# Fitting a minibinder to a PIN domain

The site posed a familiar chemical problem: how to cover a largely helical surface of aromatic and aliphatic side chains while accommodating the acidic residues scattered among them. The target was a PIN domain-containing protein from Chloroflexota, possibly a single domain of it, and the binder was a 92-residue helical miniprotein. No affinity experiments underlie this account; all structures and outcomes were predictions.

Target sequence: MILLDSNIFIIDRFFKRDVHYSVNRQLVEKLPTLDAGISIYGLLEICGLASFNLSEVELARWFYHFDQLYNVQVVFPKNLERPAEQYFDSILDEMYRLFVKKMTFVDAVILSIAEEYEMSHFITWNKKHFEGRTSIVVATPDDFLALSPT

Starting binder: SDYKPTKKQKKAIRPFIKYLEEQLKNIDNAGDILVILEYLIFPFGPFDEELKDDLKDILQDAIDDMQKGEKVKDIAEEVIEDLQEVFDKFLS

## Helix 2 and the rim of the site

The Y39K mutant's predicted engagement with the target faded drastically. Binder Tyr39, in helix 2, had rested among target Tyr41, Leu98, Phe105 and Val109, whereas the lysine mutant could not be placed reliably. Trading a ring for a charged chain in such nonpolar surroundings was probably costly, and tyrosine stayed.

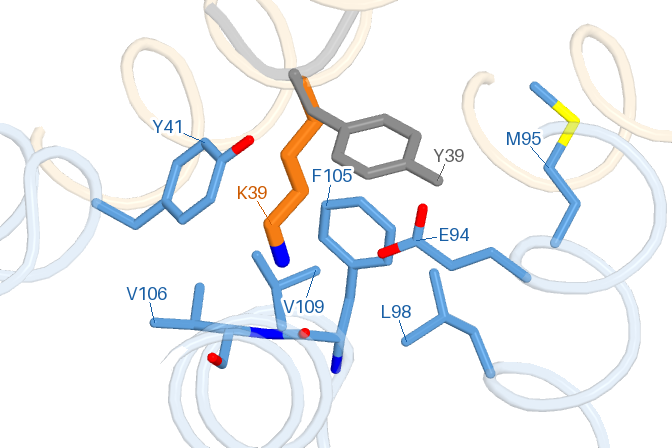
Y39K, laid onto the earlier design's pose near target Tyr41, Leu98, Phe105 and Val109, with the old side chain gray, the new one orange and target residues blue. In every panel, a dashed line is a polar contact in that particular model; only those that persist from model to model count as bonds in the text.

Following Q67R, the complex showed essentially unchanged predicted binding. Binder Gln67, in helix 3, had only grazed target Glu56 and Leu59. Arginine brushed Leu59 alone and formed no salt bridge with the glutamate, so its charge apparently went unused. The mutation was not kept.

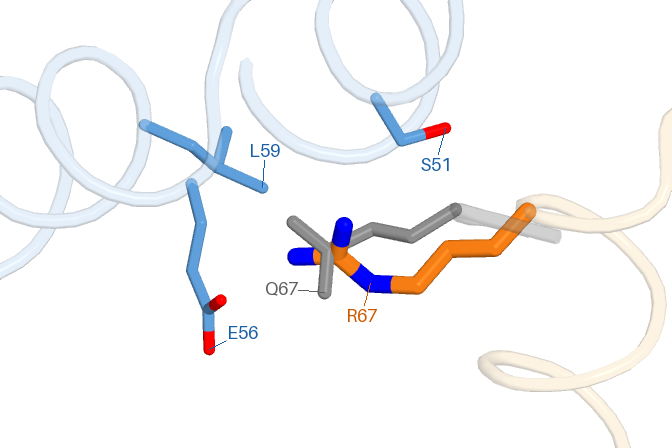
Q67R beside target Ser51, Glu56 and Leu59.

Following F42I, the modelled complex was more stable. Binder Phe42, in helix 2, had lain against target Phe76, Pro77 and Asn79; isoleucine kept Pro77 and met Tyr41 instead of the others. Binder Ala30 also gained target Gly48, and binder Phe47 gained target Ile91, suggesting that the smaller, branched side chain let the helix settle better. This became the best design so far.

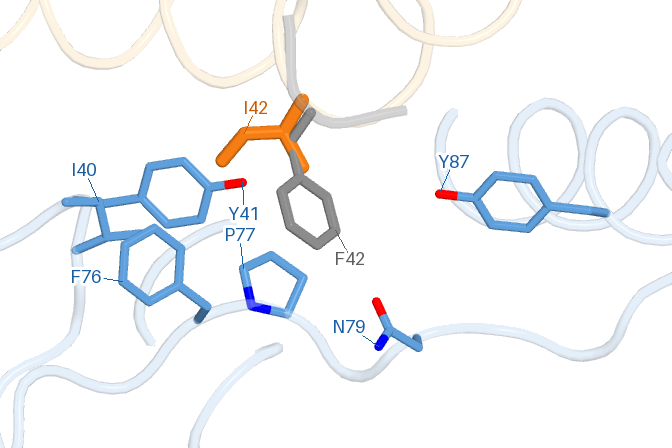
F42I with target Tyr41, Phe76, Pro77 and Asn79.

A12Q left the computed stability of the complex about where it had been. At this helix 1 position, alanine and glutamine both touched target Leu92, and the added amide found no partner. Alanine was retained.

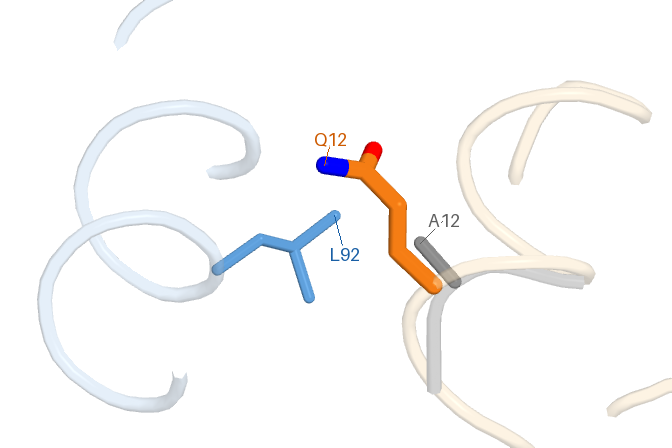
A12Q next to target Leu92.

Grafting A30P onto the best design so far improved its predicted grip. Like alanine, proline at binder position 30 sat against target Gly48 and Phe52, while binder Gln67 gained a hydrogen bond to the backbone of target Leu54. Proline often suits the first turn of a helix and may have steadied the start of helix 2. It was carried forward with F42I.

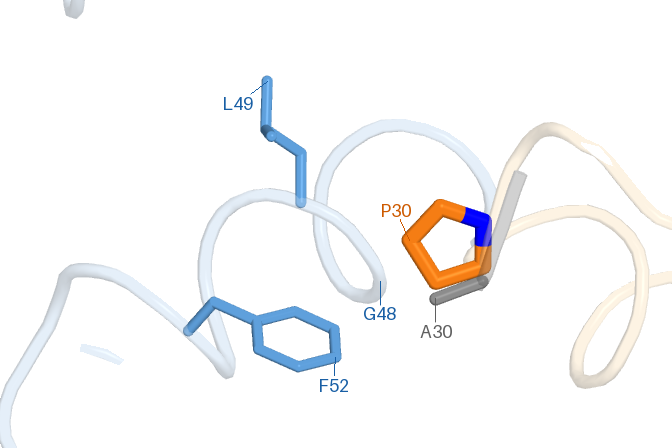
A30P facing target Gly48, Leu49 and Phe52.

## Around target Phe88

The S1T+F47A mutant's predicted engagement remained steady. Binder Ser1 had scarcely reached target Ala84, and threonine made no lasting contact. At the end of helix 2, alanine kept target Phe88 but gave up Tyr87 and Ile91, which binder Pro43 and Phe16, respectively, picked up. A large ring at position 47 therefore seemed dispensable, although the mutations were not separated. Neither was adopted.

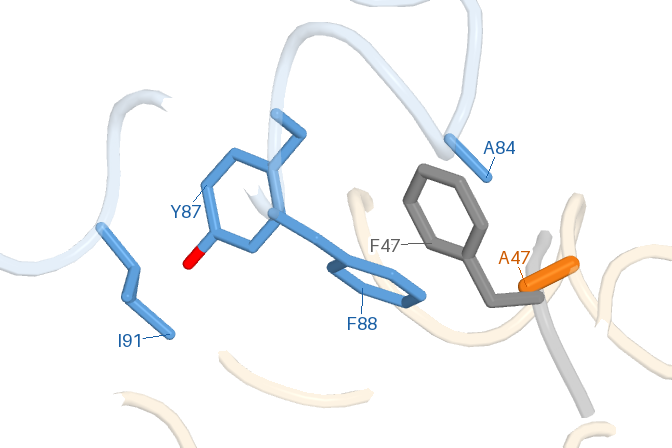
F47A among target Ala84, Tyr87, Phe88 and Ile91.

Following Q9D, predicted binding was severely impaired. Binder Gln9, in helix 1, had touched target Phe88 and Leu92 and hydrogen-bonded to Asp89. Aspartate kept only the Phe88 contact and placed its negative charge close to Asp89. Repulsion in place of a hydrogen bond was the likely cause, and binder Tyr3 and Pro5 also lost contacts nearby. Glutamine stayed.

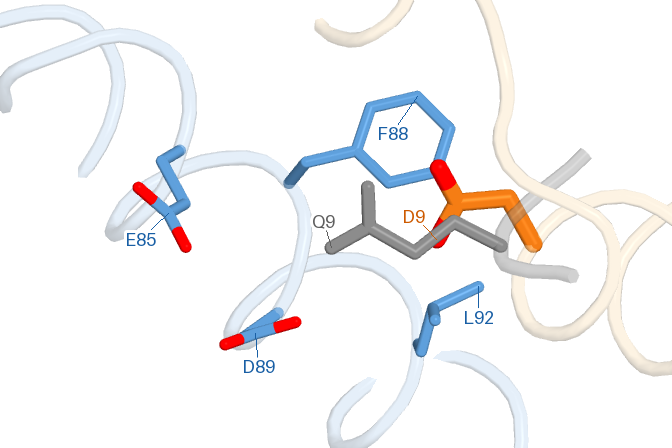
Q9D near target Glu85, Phe88, Asp89 and Leu92.

Following P5L+P30A, the modelled complex was far less stable. Leucine in the binder's N-terminal loop still met target Phe88, and the restored Ala30 still met target Gly48 and Phe52. Elsewhere, binder Glu38 lost target Tyr41, and binder Phe44 and Phe47 lost target Ile91. Undoing the favorable A30P probably contributed, and both positions may have relied on proline's rigidity, but their shares were unresolved. Both prolines were retained.

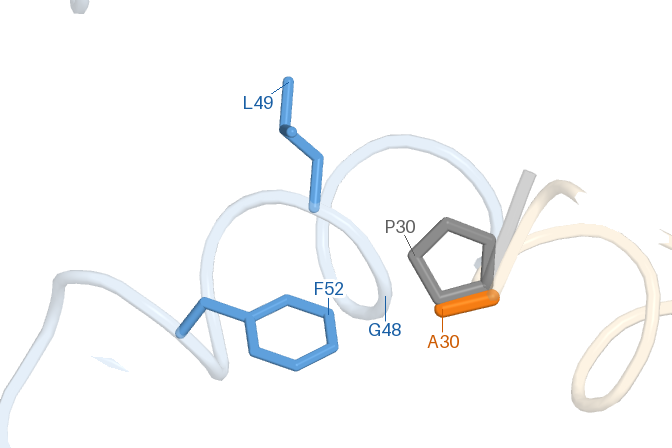
P30A beside target Gly48, Leu49 and Phe52.

## The close-packed face of helix 2

G31S strongly destabilized the predicted complex. Binder Gly31 had lain just within reach of target Leu44, Glu45 and Gly48. Serine pressed against the latter two, but binder Pro30, Glu38 and Phe47 lost target Gly48, Tyr41 and Ile91, respectively. Even this small side chain seemed to wedge the helices apart, and it was rejected.

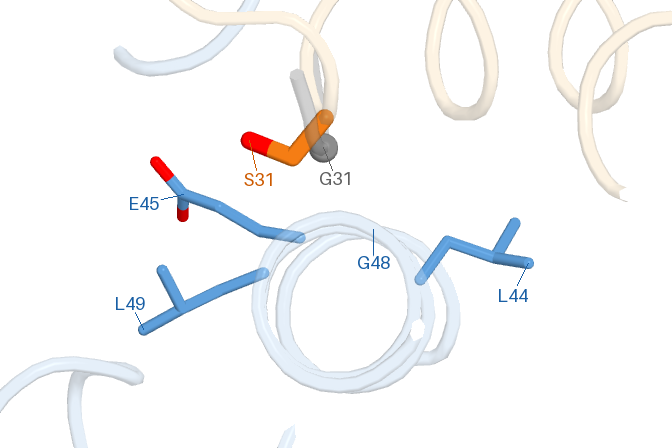
G31S opposite target Leu44, Glu45, Gly48 and Leu49.

Adding V35F to the best design so far greatly loosened its predicted grip. Binder Val35 had fitted against target Tyr41 and Val106, and phenylalanine extended to Val109 and Ile110 as well. However, binder Leu34, Tyr39 and Ile42 lost target Leu44, Leu98 and Pro77, respectively. The ring appeared to gain its contacts by displacing the rest of the helix, so valine stayed.

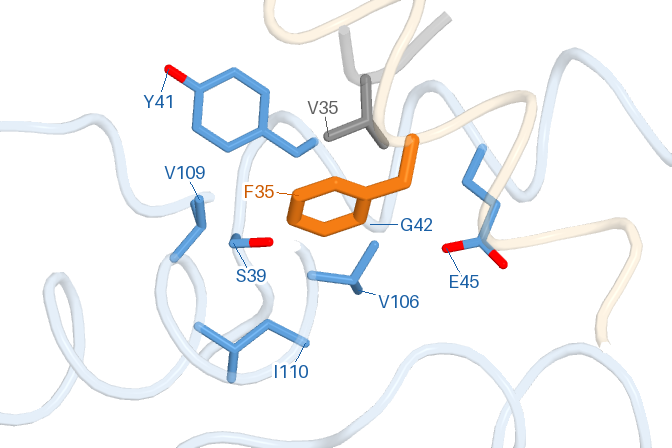
V35F among target Tyr41, Val106, Val109 and Ile110.

## The N-terminal loop, helix 1 and the end of helix 2

The P5H mutant's predicted engagement weakened. Binder Pro5 had rested on target Phe88, which histidine hardly reached; farther away, binder Gln67 lost its hydrogen bond to target Leu54. Since leucine had kept the Phe88 contact in another unfavorable mutant, proline's shaping of the loop may have mattered alongside its packing. Histidine was discarded.

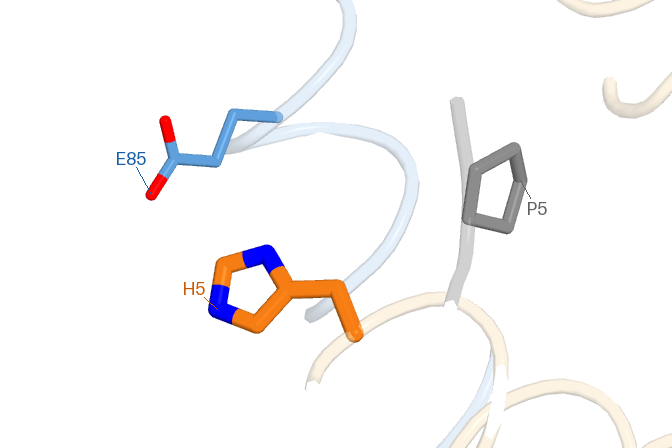
P5H near target Glu85, with the old binder laid onto the new pose.

Following Y3I, the complex showed impaired predicted binding. Binder Tyr3 had stretched from the N-terminal loop across target Ala84, Glu85 and Phe88, whereas isoleucine reached only Ala84. New contacts elsewhere apparently did not make up for the broad ring, and tyrosine was kept.

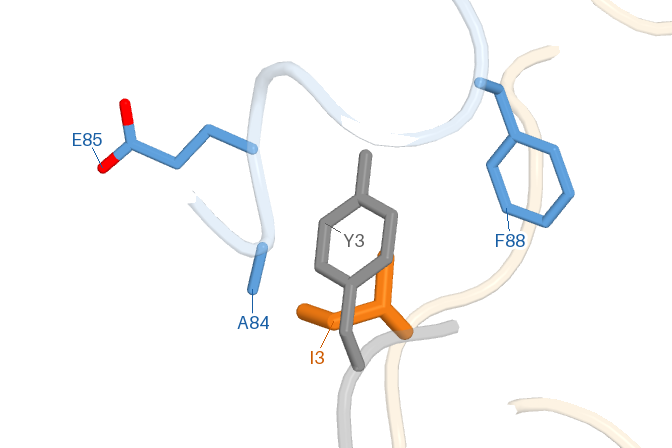
Y3I against target Ala84, Glu85 and Phe88.

Following P43A+F47L, the modelled complex was more stable. In helix 2, binder Ala43 preserved proline's contact with target Ile91, while binder Leu47 kept target Tyr87 and Phe88 but released Ile91. The backbones of binder Ile42 and Ala43 now hydrogen-bonded to target Tyr87, binder Pro46 settled against that ring, and binder Gln9 gained a bond to the backbone of target Glu85. A better fit around Tyr87 was a plausible explanation, though neither mutation could be credited alone. Both entered the best design so far.

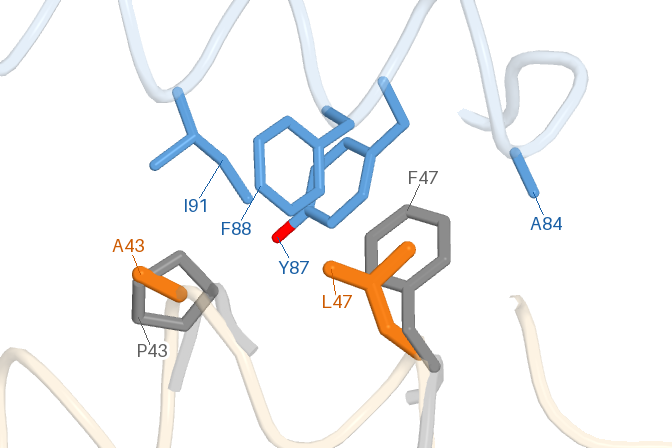
P43A+F47L with target Ala84, Tyr87, Phe88 and Ile91.

Q23E left the predicted complex about as stable as before. Glutamine and glutamate at this helix 1 position both merely skimmed target Phe105, so the charge probably sat too far out to matter. It was not carried forward.

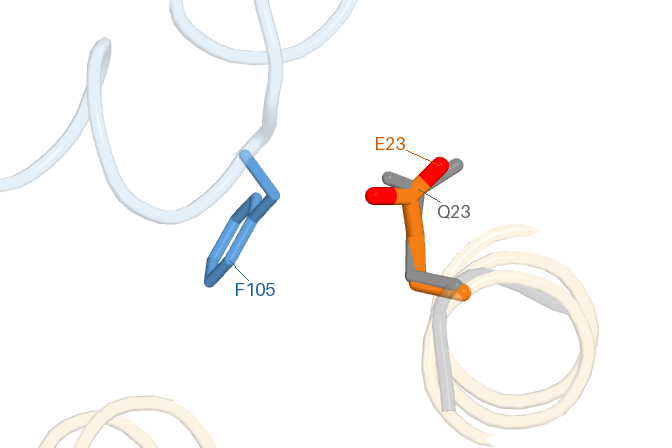
Q23E near target Phe105.

Grafting T6K onto the best design so far left its computed grip essentially unchanged. Binder Thr6, in the N-terminal loop, had grazed target Glu85. Lysine lay more fully against it but formed no salt bridge, perhaps because water competed for the charges. Threonine stayed.

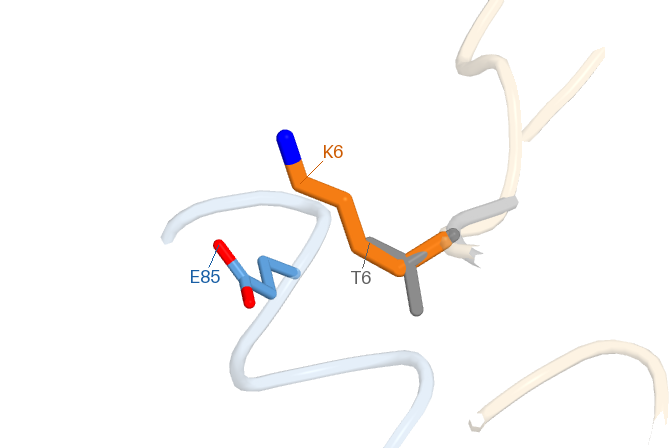
T6K beside target Glu85.

## The pocket around target Met95

The Y39W+Q67M mutant's predicted engagement declined. By this stage binder Tyr39 also touched target Glu94 and Met95 and hydrogen-bonded to Glu94. Tryptophan kept all the packing but lost that bond. In helix 3, methionine exchanged target Ser51 for Glu56, kept Leu59 and lost glutamine's bond to the Leu54 backbone. Either missing bond could have contributed, and neither mutation was kept.

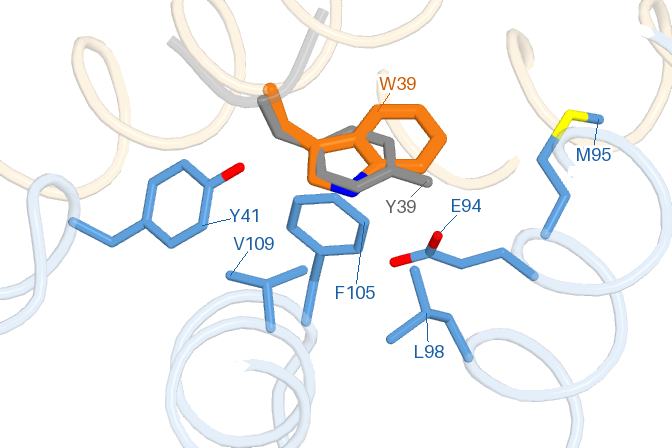
Y39W among target Tyr41, Glu94, Met95, Leu98, Phe105 and Val109.

Following Y39D, predicted binding was drastically impaired, and no dependable model of the complex emerged. Aspartate would have left tyrosine's pocket underfilled and brought a negative charge toward target Glu94. With lysine also unfavorable, the pocket appeared to want an uncharged ring rather than a charge of either sign. Tyrosine remained.

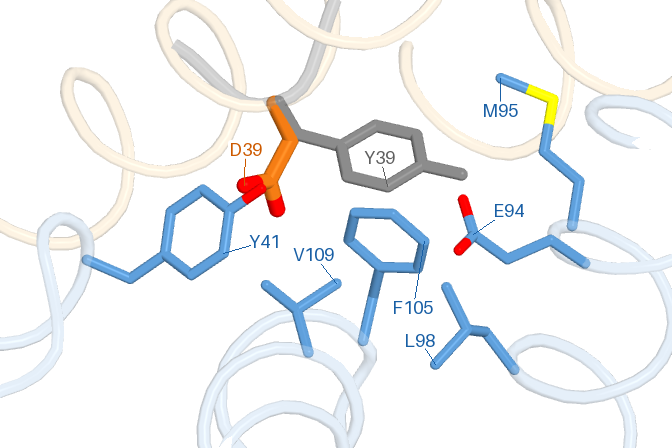
Y39D, laid onto the earlier design's pose near target Tyr41, Glu94, Met95, Leu98 and Phe105.

Following F44M, the modelled complex was about equally stable. Binder Phe44, in helix 2, had contacted target Phe88, Ile91 and Met95, and methionine kept all but Ile91. A flexible hydrophobic chain seemed an adequate substitute, but it offered no advantage and was not adopted.

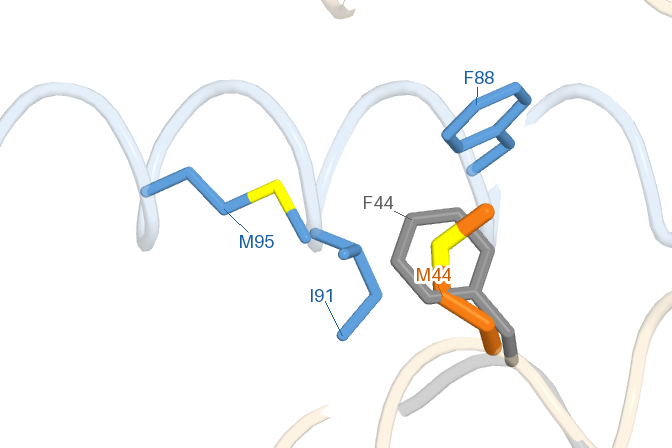
F44M with target Phe88, Ile91 and Met95.

## What this target wants from a binder

The best design overall carried A30P+F42I+P43A+F47L. It had a confidently modelled interface and far better predicted binding than the start.

Final binder: SDYKPTKKQKKAIRPFIKYLEEQLKNIDNPGDILVILEYLIIAFGPLDEELKDDLKDILQDAIDDMQKGEKVKDIAEEVIEDLQEVFDKFLS

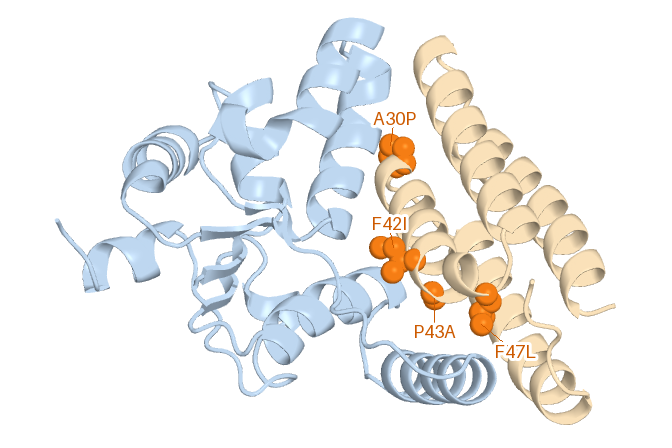
The whole final complex, with the target pale blue, the binder pale orange and the side chains that differ from the start as orange spheres.

The predictions favored a closely fitted helix 2, with tyrosine at binder position 39 filling the hydrophobic pocket and bonding to target Glu94. They preferred proline at 30, glycine at 31, compact valine at 35 and isoleucine at 42. Ala43 and Leu47 were favored as a pair beside target Tyr87, while binder position 44 accepted phenylalanine or methionine.

Around target Phe88, the models favored binder Tyr3 for its broad ring, Pro5 in the loop and neutral Gln9 as a hydrogen-bond partner for target Asp89. Binder Phe16, Tyr19 and Leu20 covered the patch formed by target Met95, Phe99 and Phe105, but were never varied. Single substitutions at binder positions 6, 12, 23 and 67 made little difference.

The changes to avoid, according to the predictions, were a charge at binder position 39, an acid facing target Asp89, replacement of binder Tyr3 or the prolines at 5 and 30, and extra bulk at 31 or 35, where new local contacts came at the expense of the fit along the helix.